Scientist: The target is the HigA family addiction module antidote protein from Alphaproteobacteria.

Target sequence: MSEHTTDNPSCIHPGILLLEEFLKPLGISQNRLARDIDVPVSRIAAIVAGQRAITADTAMRLSAYFDTKPELWMKLQAAYEIAVLRTGDWPRIEARIRPYEPVDEPQPARREGEAQMPQVDDFRVTAVS

Starting minibinder: RRSRRARRELAIEYRRALRRFYRRIVELREEISSGDGEGREANRASVEVYLILFDDFLETFVRELRELQ

Predicted starting complex, target first:
């Protein structure tokens, strides 16, 4: 993201992290990575440019190569996709969501003089409506 | 499958990366404290990214250090 502030300045694509935090520090070219994990170099190029998602297949290959967990790459991809929504349409969409609310059970005793449920002096009964 | 030399090089780079991630997190949290709403959301997302990286790199770094003992 530090390299692509104008493309999507609010969201860090996991491919940018692959480039900046793995390839560059380890001195690994995109061509070498592609060869070593057995994918086309065009896939790596699109990923590091922030133009292609990291799929589970790619995540497994990267994890085997760099000794990271595949969950890392999937978490980074998920965080990116969520961030894109949060900085885009999500506030408008969220306003239309009705959060979960529990539904209170009707009490039979409130039906016109039916026998009250005994409110025995039961210290553990909590009146939750 | 990975050589001892490769594991050692990864552990060194992971330690360097952890320092970078920590600095980025501190910087971003300071910007969140003083930023506006739109810039704040982007910075919050970036903090999450660096926390994810930090957690994974720390786990890997500790594992590699144990194997070098």
């Amino acid at each position: 993201m530090s390299e692509h502030t104008t493309d999507n300045p609010s969201c860090i694509h996991p491919g940018i992290l692959l480039l900046e935090e793995f390839l560059k520090p380890l001195g690994i070219s995109q061509n070498r990575l592609a060869r070593d994990i057995d994918v086309p170099v065009s896939r790596i190029a699109a990923i590091v440019a922030g133009q292609r998602a990291i799929t589970a297949d790619t995540a497994m290959r990267l994890s085997a190569y760099f000794d990271t967990k595949p969950e890392l790459w999937m978490k980074l991809q998920a965080a990116y996709e969520i961030a894109v929504l949060r900085t885009g349409d999500w506030p408008r969409i969220e306003a239309r969501i009705r959060p979960y609310e529990p539904v209170d059970e009707p009490q039979p005793a409130r039906r016109e003089g039916e026998a009250q449920m005994p409110q025995v002096d039961d210290f553990r009964v909590t009146a939750v409506s | 499958r990975r050589s001892r030399r490769a594991r050692r090089e990864l552990a060194i780079e992971y330690r360097r990366a952890l320092r970078r991630f920590y600095r980025r997190i501190v910087e971003l949290r300071e910007e969140i404290s003083s930023g506006d709403g739109e810039g704040r959301e982007a910075n919050r997302a970036s903090v999450e990214v660096y926390l994810i990286l930090f957690d994974d790199f720390l786990e890997t770094f500790v594992r590699e250090l144990r194997e070098l003992q």

All structures and outcomes here are computed predictions, not experimental measurements.

The first round is T60A, at a binder threonine that only grazes the target's D67. Is it predicted to strengthen or weaken binding?

Colleague: Neither; predicted binding stays about the same, so the starting design remains the parent sequence. A60 makes no lasting contact, and the threonine probably contributed little.

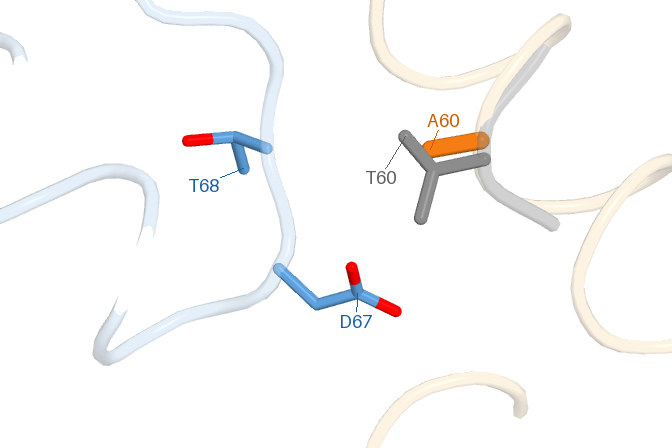
T60A is shown near target D67 and T68, with the old side chain gray, the new one orange and target residues blue. Here and below, any dashes link polar atoms that lie close in one sampled model; only those that persist from model to model count as bonds in the text.

Scientist: Next come E13H and R29K. The binder's E13 rests against target P25 and L26, while R29 has no stable contact. Does this variant hold on more tightly?

Colleague: The prediction says yes, and it becomes the parent sequence. H13 keeps that packing and adds a hydrogen bond to the backbone of target E21, while K29 stays out of contact. Histidine is the likelier contributor, though neither mutation is tried alone.

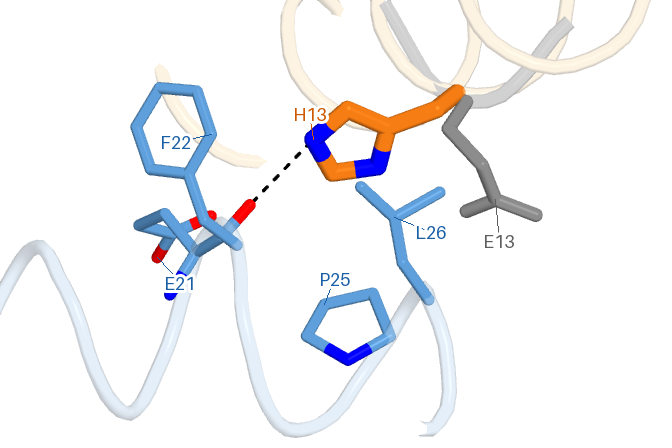
E13H is shown with target E21, F22, P25 and L26.

Scientist: The binder's E41 lightly brushes target R86 and T87. How would you categorise E41K?

Colleague: As affinity-reducing in the model, so it is dropped. K41 loses those contacts. A positive charge may be unwelcome near the target's arginine, where a negative one could help even at a distance.

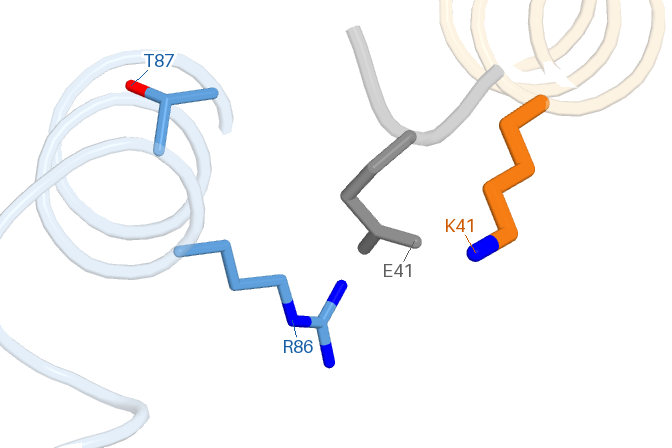
E41K is shown with target R86 and T87.

Scientist: S46N changes a binder serine that just reaches target I12. Better, worse or a tie?

Colleague: Predicted better, and N46 joins the parent sequence. It packs against I12, although the binder's V49 stops doing so. The somewhat longer side chain probably spans the gap to this target loop better than serine.

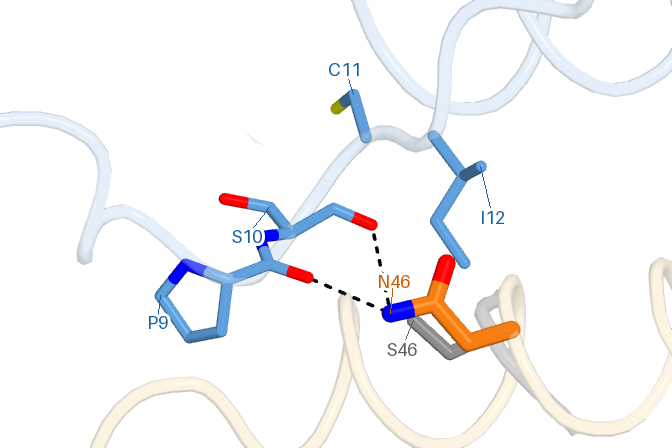
S46N is shown with target P9, S10, C11 and I12.

Scientist: The binder's Y50 also leans on target I12. Should Y50M strengthen or weaken binding?

Colleague: It is predicted to weaken it, so tyrosine stays. M50 makes no persistent contact. A broad, rigid ring seems to cover the isoleucine in a way that a slender, flexible chain cannot.

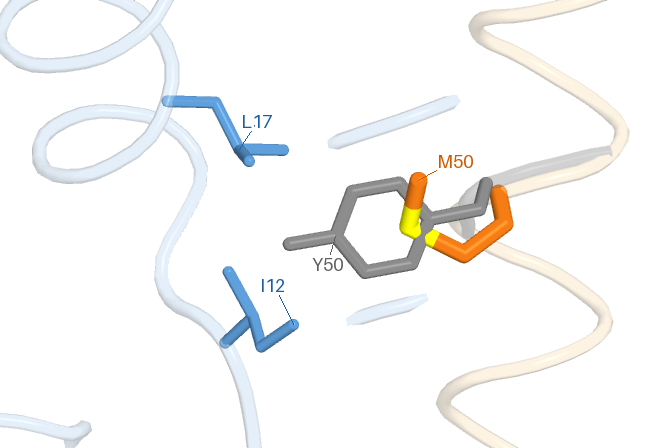
Y50M is shown with target I12 and L17.

Scientist: Back to the binder's E41, at the edge of target R86 and T87. Does E41D tighten the grip?

Colleague: Seemingly not; the modelled grip stays similar, and the parent sequence stands. D41 only skims T87. Since aspartate is tolerated and lysine is not, charge may matter more here than reach.

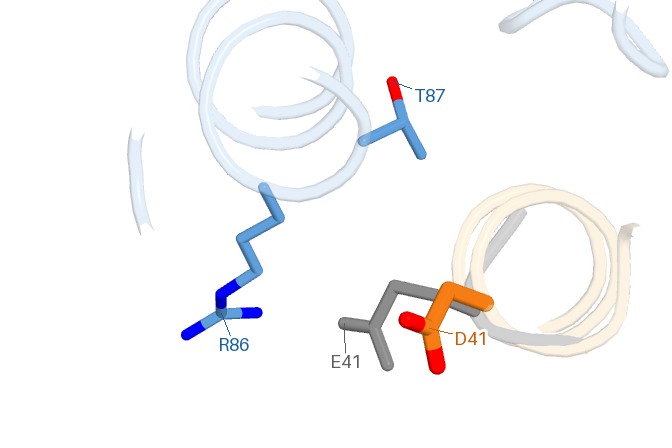
E41D is shown with target R86 and T87.

Scientist: Now N46H with I52M. The binder's N46 sits against target I12, and I52 against target K75 and L76. Which category is this?

Colleague: Strongly affinity-reducing, by prediction, and both are discarded. H46 keeps I12 and hydrogen-bonds to the backbone of target P9, but M52 loses L76, and the binder's Y50 comes off I12. Lost hydrophobic packing may outweigh the new bond, though the blame cannot be divided between the mutations.

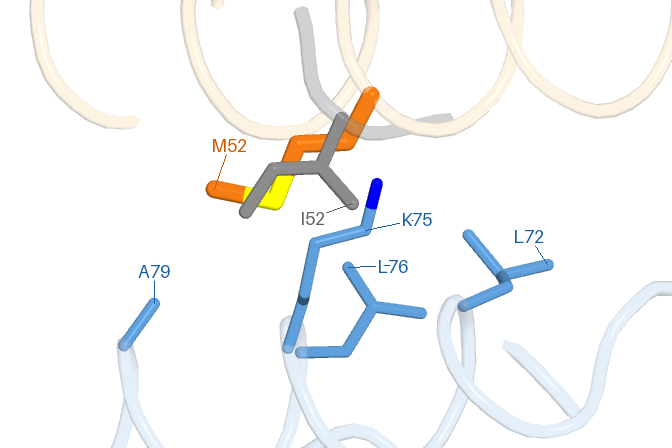
I52M is shown with target L72, K75, L76 and A79.

Scientist: Then H13Q with R20H. The binder's H13 bonds to the backbone of target E21 and packs against P25 and L26, while R20 forms a salt bridge with that glutamate. How do you tag the pair?

Colleague: Worse in the prediction, so neither is kept. Q13 loses its contacts, and H20 offers E21 a hydrogen bond in place of the salt bridge. The binder also shifts, and its R2 lets go of target A64, Y65 and D67. Either mutation could have unsettled the arrangement.

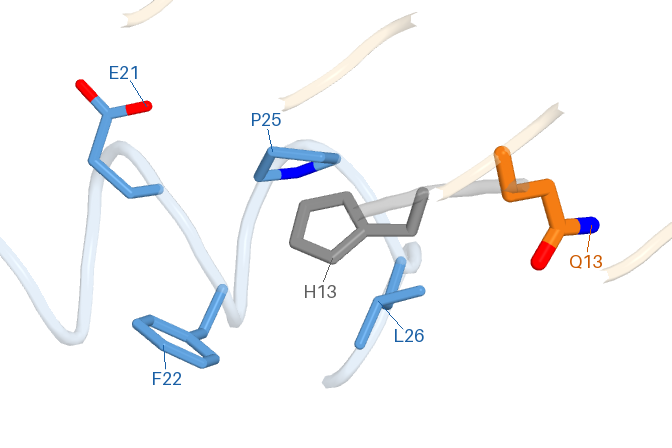
H13Q is shown with target E21, F22, P25 and L26.

Scientist: G39D replaces a binder glycine with no regular target contact. Does predicted binding strengthen or weaken?

Colleague: It is predicted to strengthen, and D39 enters the parent sequence. It makes no regular contact either, though elsewhere the binder's R7 gains a salt bridge with target D67. The local contacts don't explain the gain; aspartate might steady the second helix, since glycine is so flexible.

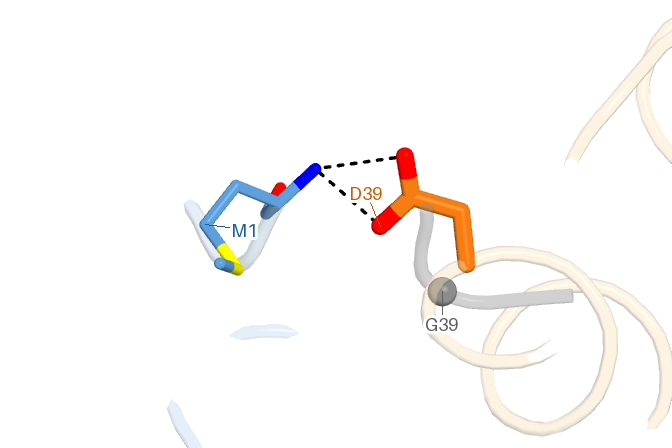
G39D is shown with target M1.

Scientist: The binder's R2 hydrogen-bonds to the backbone of target A64 and Y65 and lies against D67. Does R2F hold on more tightly?

Colleague: Seemingly not; its computed grip loosens, so arginine stays. F2 packs against Y65 and D67 but makes neither hydrogen bond. Backbone carbonyls and an aspartate likely favor a positively charged hydrogen-bond donor over a nonpolar ring.

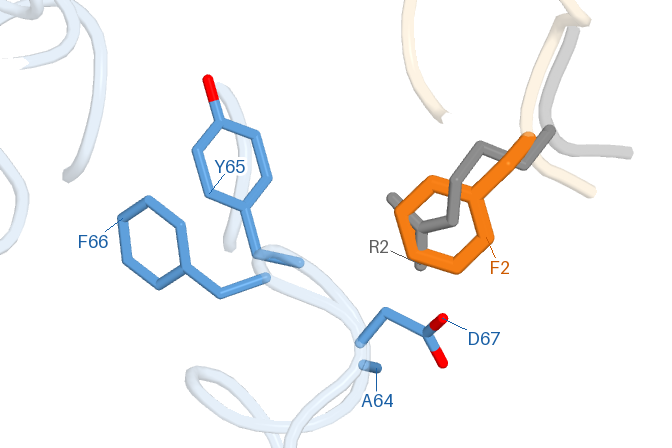
R2F is shown with target A64, Y65, F66 and D67.

Scientist: E41A removes the binder's acid from beside target R86 and T87. How would you classify it?

Colleague: Affinity-reducing, as modelled, and it is left behind. A41 just touches T87, and the binder's R7 loses its bridge to target D67. With alanine and lysine both worse and aspartate level, a negative charge looks useful here.

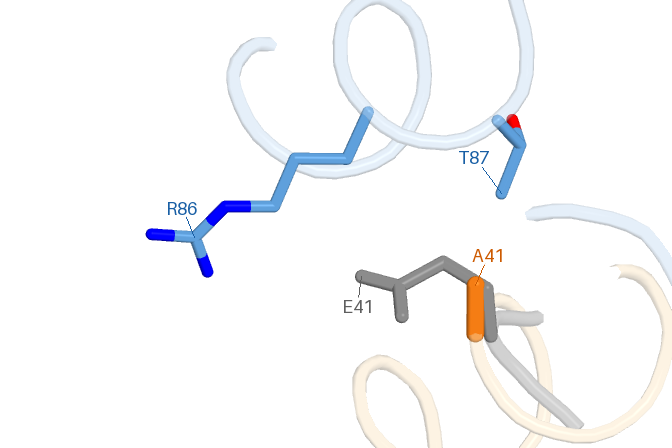
E41A is shown with target R86 and T87.

Scientist: Next are A42N and D56L. The binder's A42 contacts target S10, and D56 contacts target L72. Better, worse or tied?

Colleague: Predicted far worse, so the parent sequence is unchanged. N42 adds a hydrogen bond to S10, and L56 reaches target T68 as well as L72. However, the binder's R7, Y14 and A45 lose their respective contacts with target D67, T68 and A83. One or both replacements may fit locally at the expense of the wider interface.

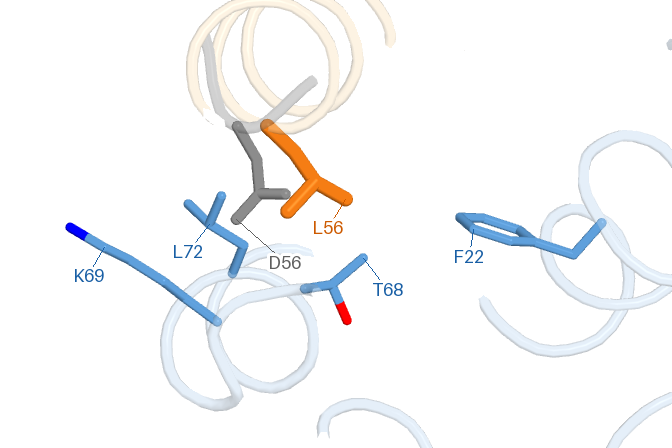
D56L is shown with target F22, T68, K69 and L72.

Scientist: The binder's E64 sits near a like charge, target D67. Would E64T strengthen or weaken binding?

Colleague: Neither, according to the prediction, and it isn't carried forward. T64 grazes D67, but the binder's E67 now approaches that aspartate and R7 loses its bridge to it. One repulsion may simply have replaced another.

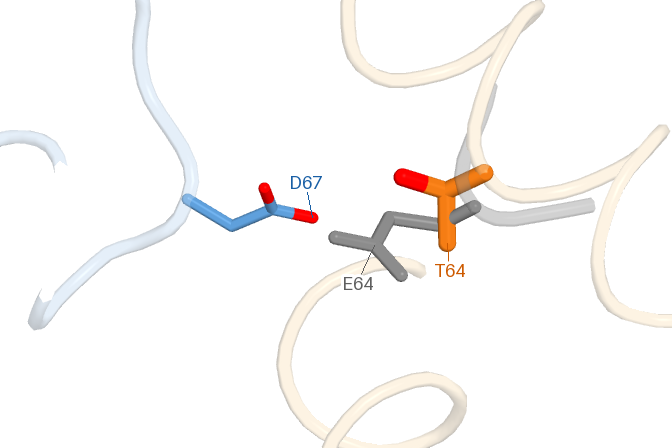
E64T is shown with target D67.

Scientist: Now V49A with E64L. The binder's V49 lightly touches target L17, L76 and A79, and E64 is still near target D67. Is the hold tighter?

Colleague: The model suggests so, and both join the parent sequence. A49 brushes L17 and L76, and L64 brushes D67. The binder's N46 gains a hydrogen bond to the backbone of target I12, Y50 packs against target L17, and L53 against target L72, although R7 loses its salt bridge. The smaller alanine may let the helix settle closer. Removing the charge at 64 wasn't enough with threonine, but leucine could still contribute, so the credit belongs to the pair.

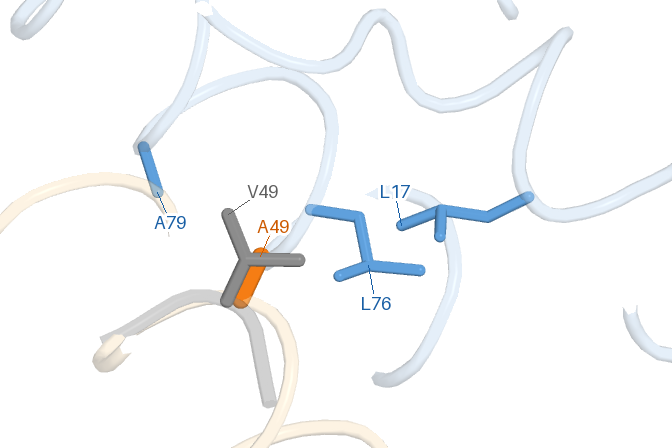
V49A is shown with target L17, L76 and A79.

Scientist: What about R2E with N46Q? The binder's R2 bonds to the backbone of target A64 and Y65 and now forms a salt bridge with D67. N46 bonds to the backbone of target S10 and I12. Where does this pair fall?

Colleague: It is predicted to reduce affinity sharply and is discarded. E2 loses contact, plausibly repelled by D67. Q46 packs against S10 and I12 without the hydrogen bonds, perhaps because its amide overshoots. Either loss could be costly.

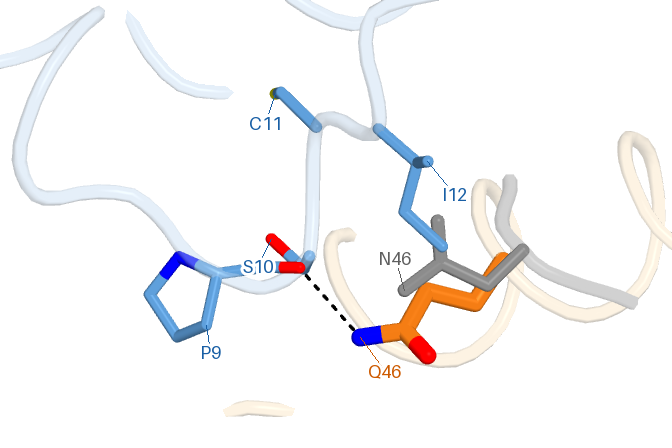
N46Q is shown with target P9, S10, C11 and I12.

Scientist: N43V changes a binder residue with no lasting target contact. What tag does it get?

Colleague: A predicted tie, so N43 stays. Valine finds no partner either, and the binder's A42 slips off target S10 at no apparent cost. This position seems peripheral.

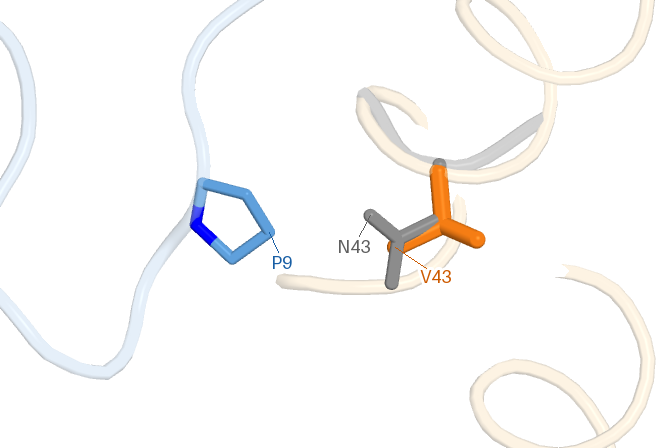
N43V is shown with target P9.

Scientist: The binder's Y22 also makes no stable contact. Is Y22A expected to strengthen or weaken binding?

Colleague: Neither; expected binding is about the same, and the parent sequence keeps tyrosine. A22 is likewise out of contact, so the ring appears unnecessary for the interface.

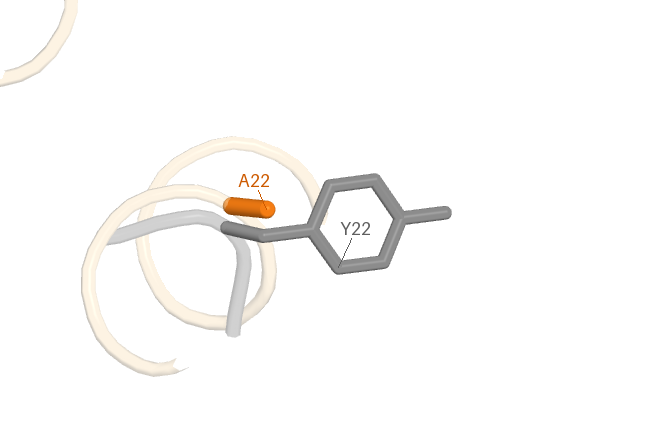
Y22A is shown, with no target residue close enough to draw.

Scientist: Then E38S with L53E. The binder's E38 has no regular contact, while L53 nestles against target L17, L72 and L76. Does the grip tighten?

Colleague: Seemingly not; the predicted grip loosens greatly, and both are dropped. S38 stays out of contact. E53 keeps only L17 and comes close to the like charge of target E21. Placing an acid among leucines is the likely problem, although this round doesn't isolate it.

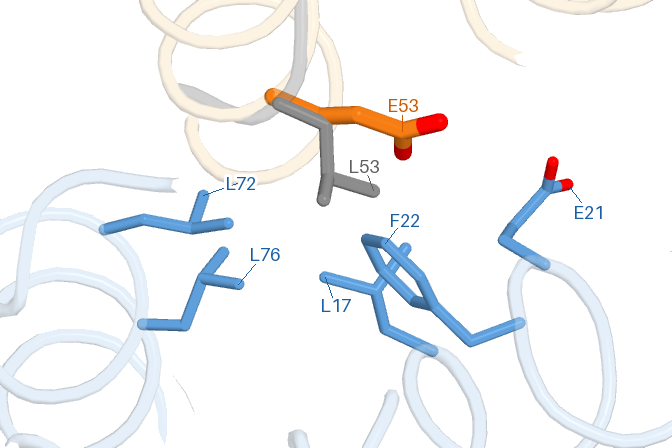
L53E is shown with target L17, E21, F22, L72 and L76.

Scientist: Consider R2M with F21Y. The binder's R2 has its backbone bonds to target A64 and Y65 and its bridge to D67, and the binder's F21 rests on target E21. How do you categorise this one?

Colleague: Affinity-reducing in the prediction, so neither is adopted. Y21 adds a hydrogen bond to E21, but M2 merely packs against D67, and the binder's Y50 loses target L17. Losing arginine's polar contacts is a plausible cause, as with R2F, while the tyrosine's own effect is unknown.

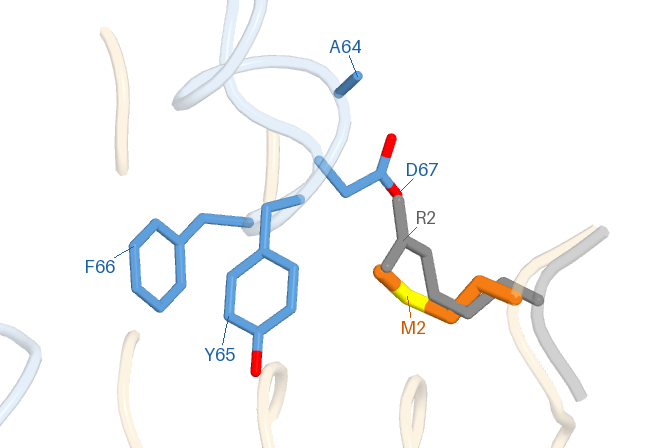
R2M is shown with target A64, Y65, F66 and D67.

Scientist: Which design comes out best overall?

Colleague: The one carrying E13H, R29K, G39D, S46N, V49A and E64L. It is predicted to bind far better than the start, with a confidently modelled interface.

Final sequence: RRSRRARRELAIHYRRALRRFYRRIVELKEEISSGDGEDREANRANVEAYLILFDDFLETFVRLLRELQ

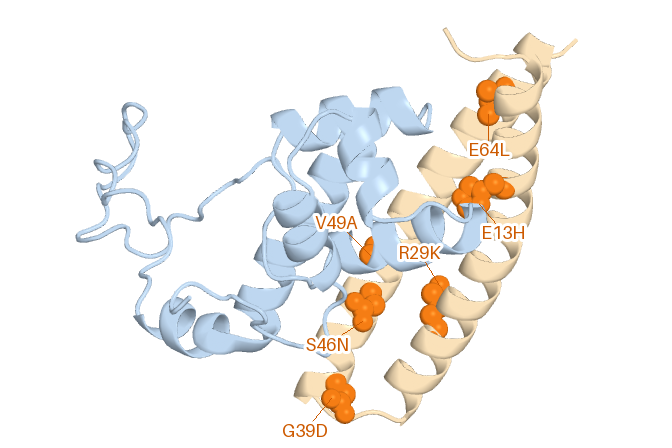
The final complex is shown with the target pale blue, the binder pale orange and side chains that differ from the start as orange spheres.

Scientist: So what does this target want from a binder?

Colleague: The predictions favor a hydrophobic center on the binder's second helix: an aromatic Y50 against target I12 and L17, I52 against K75 and L76, and L53 among the target's leucines. The binder's F57 covers target F22, though it is never varied. A small residue at 49 suits this center, at least alongside leucine at 64.

Around it, they favor well-placed polar groups. The binder's R2 engages the target backbone at A64 and Y65 and the charge of D67, while N46 reaches the backbone at S10 and I12. The binder's H13 and R20 meet target E21, with support only from paired mutations. Acidic residues are preferred at binder position 41, near target R86, and aspartate beats glycine at 39. Positions 22, 43 and 60 tolerate the changes tried.

The predictions argue against replacing R2, giving up the ring at 50, removing the acid at 41 and, probably, putting a charge at 53. They also discourage trading established packing for an extra hydrogen bond, since several variants gain one and still fare worse.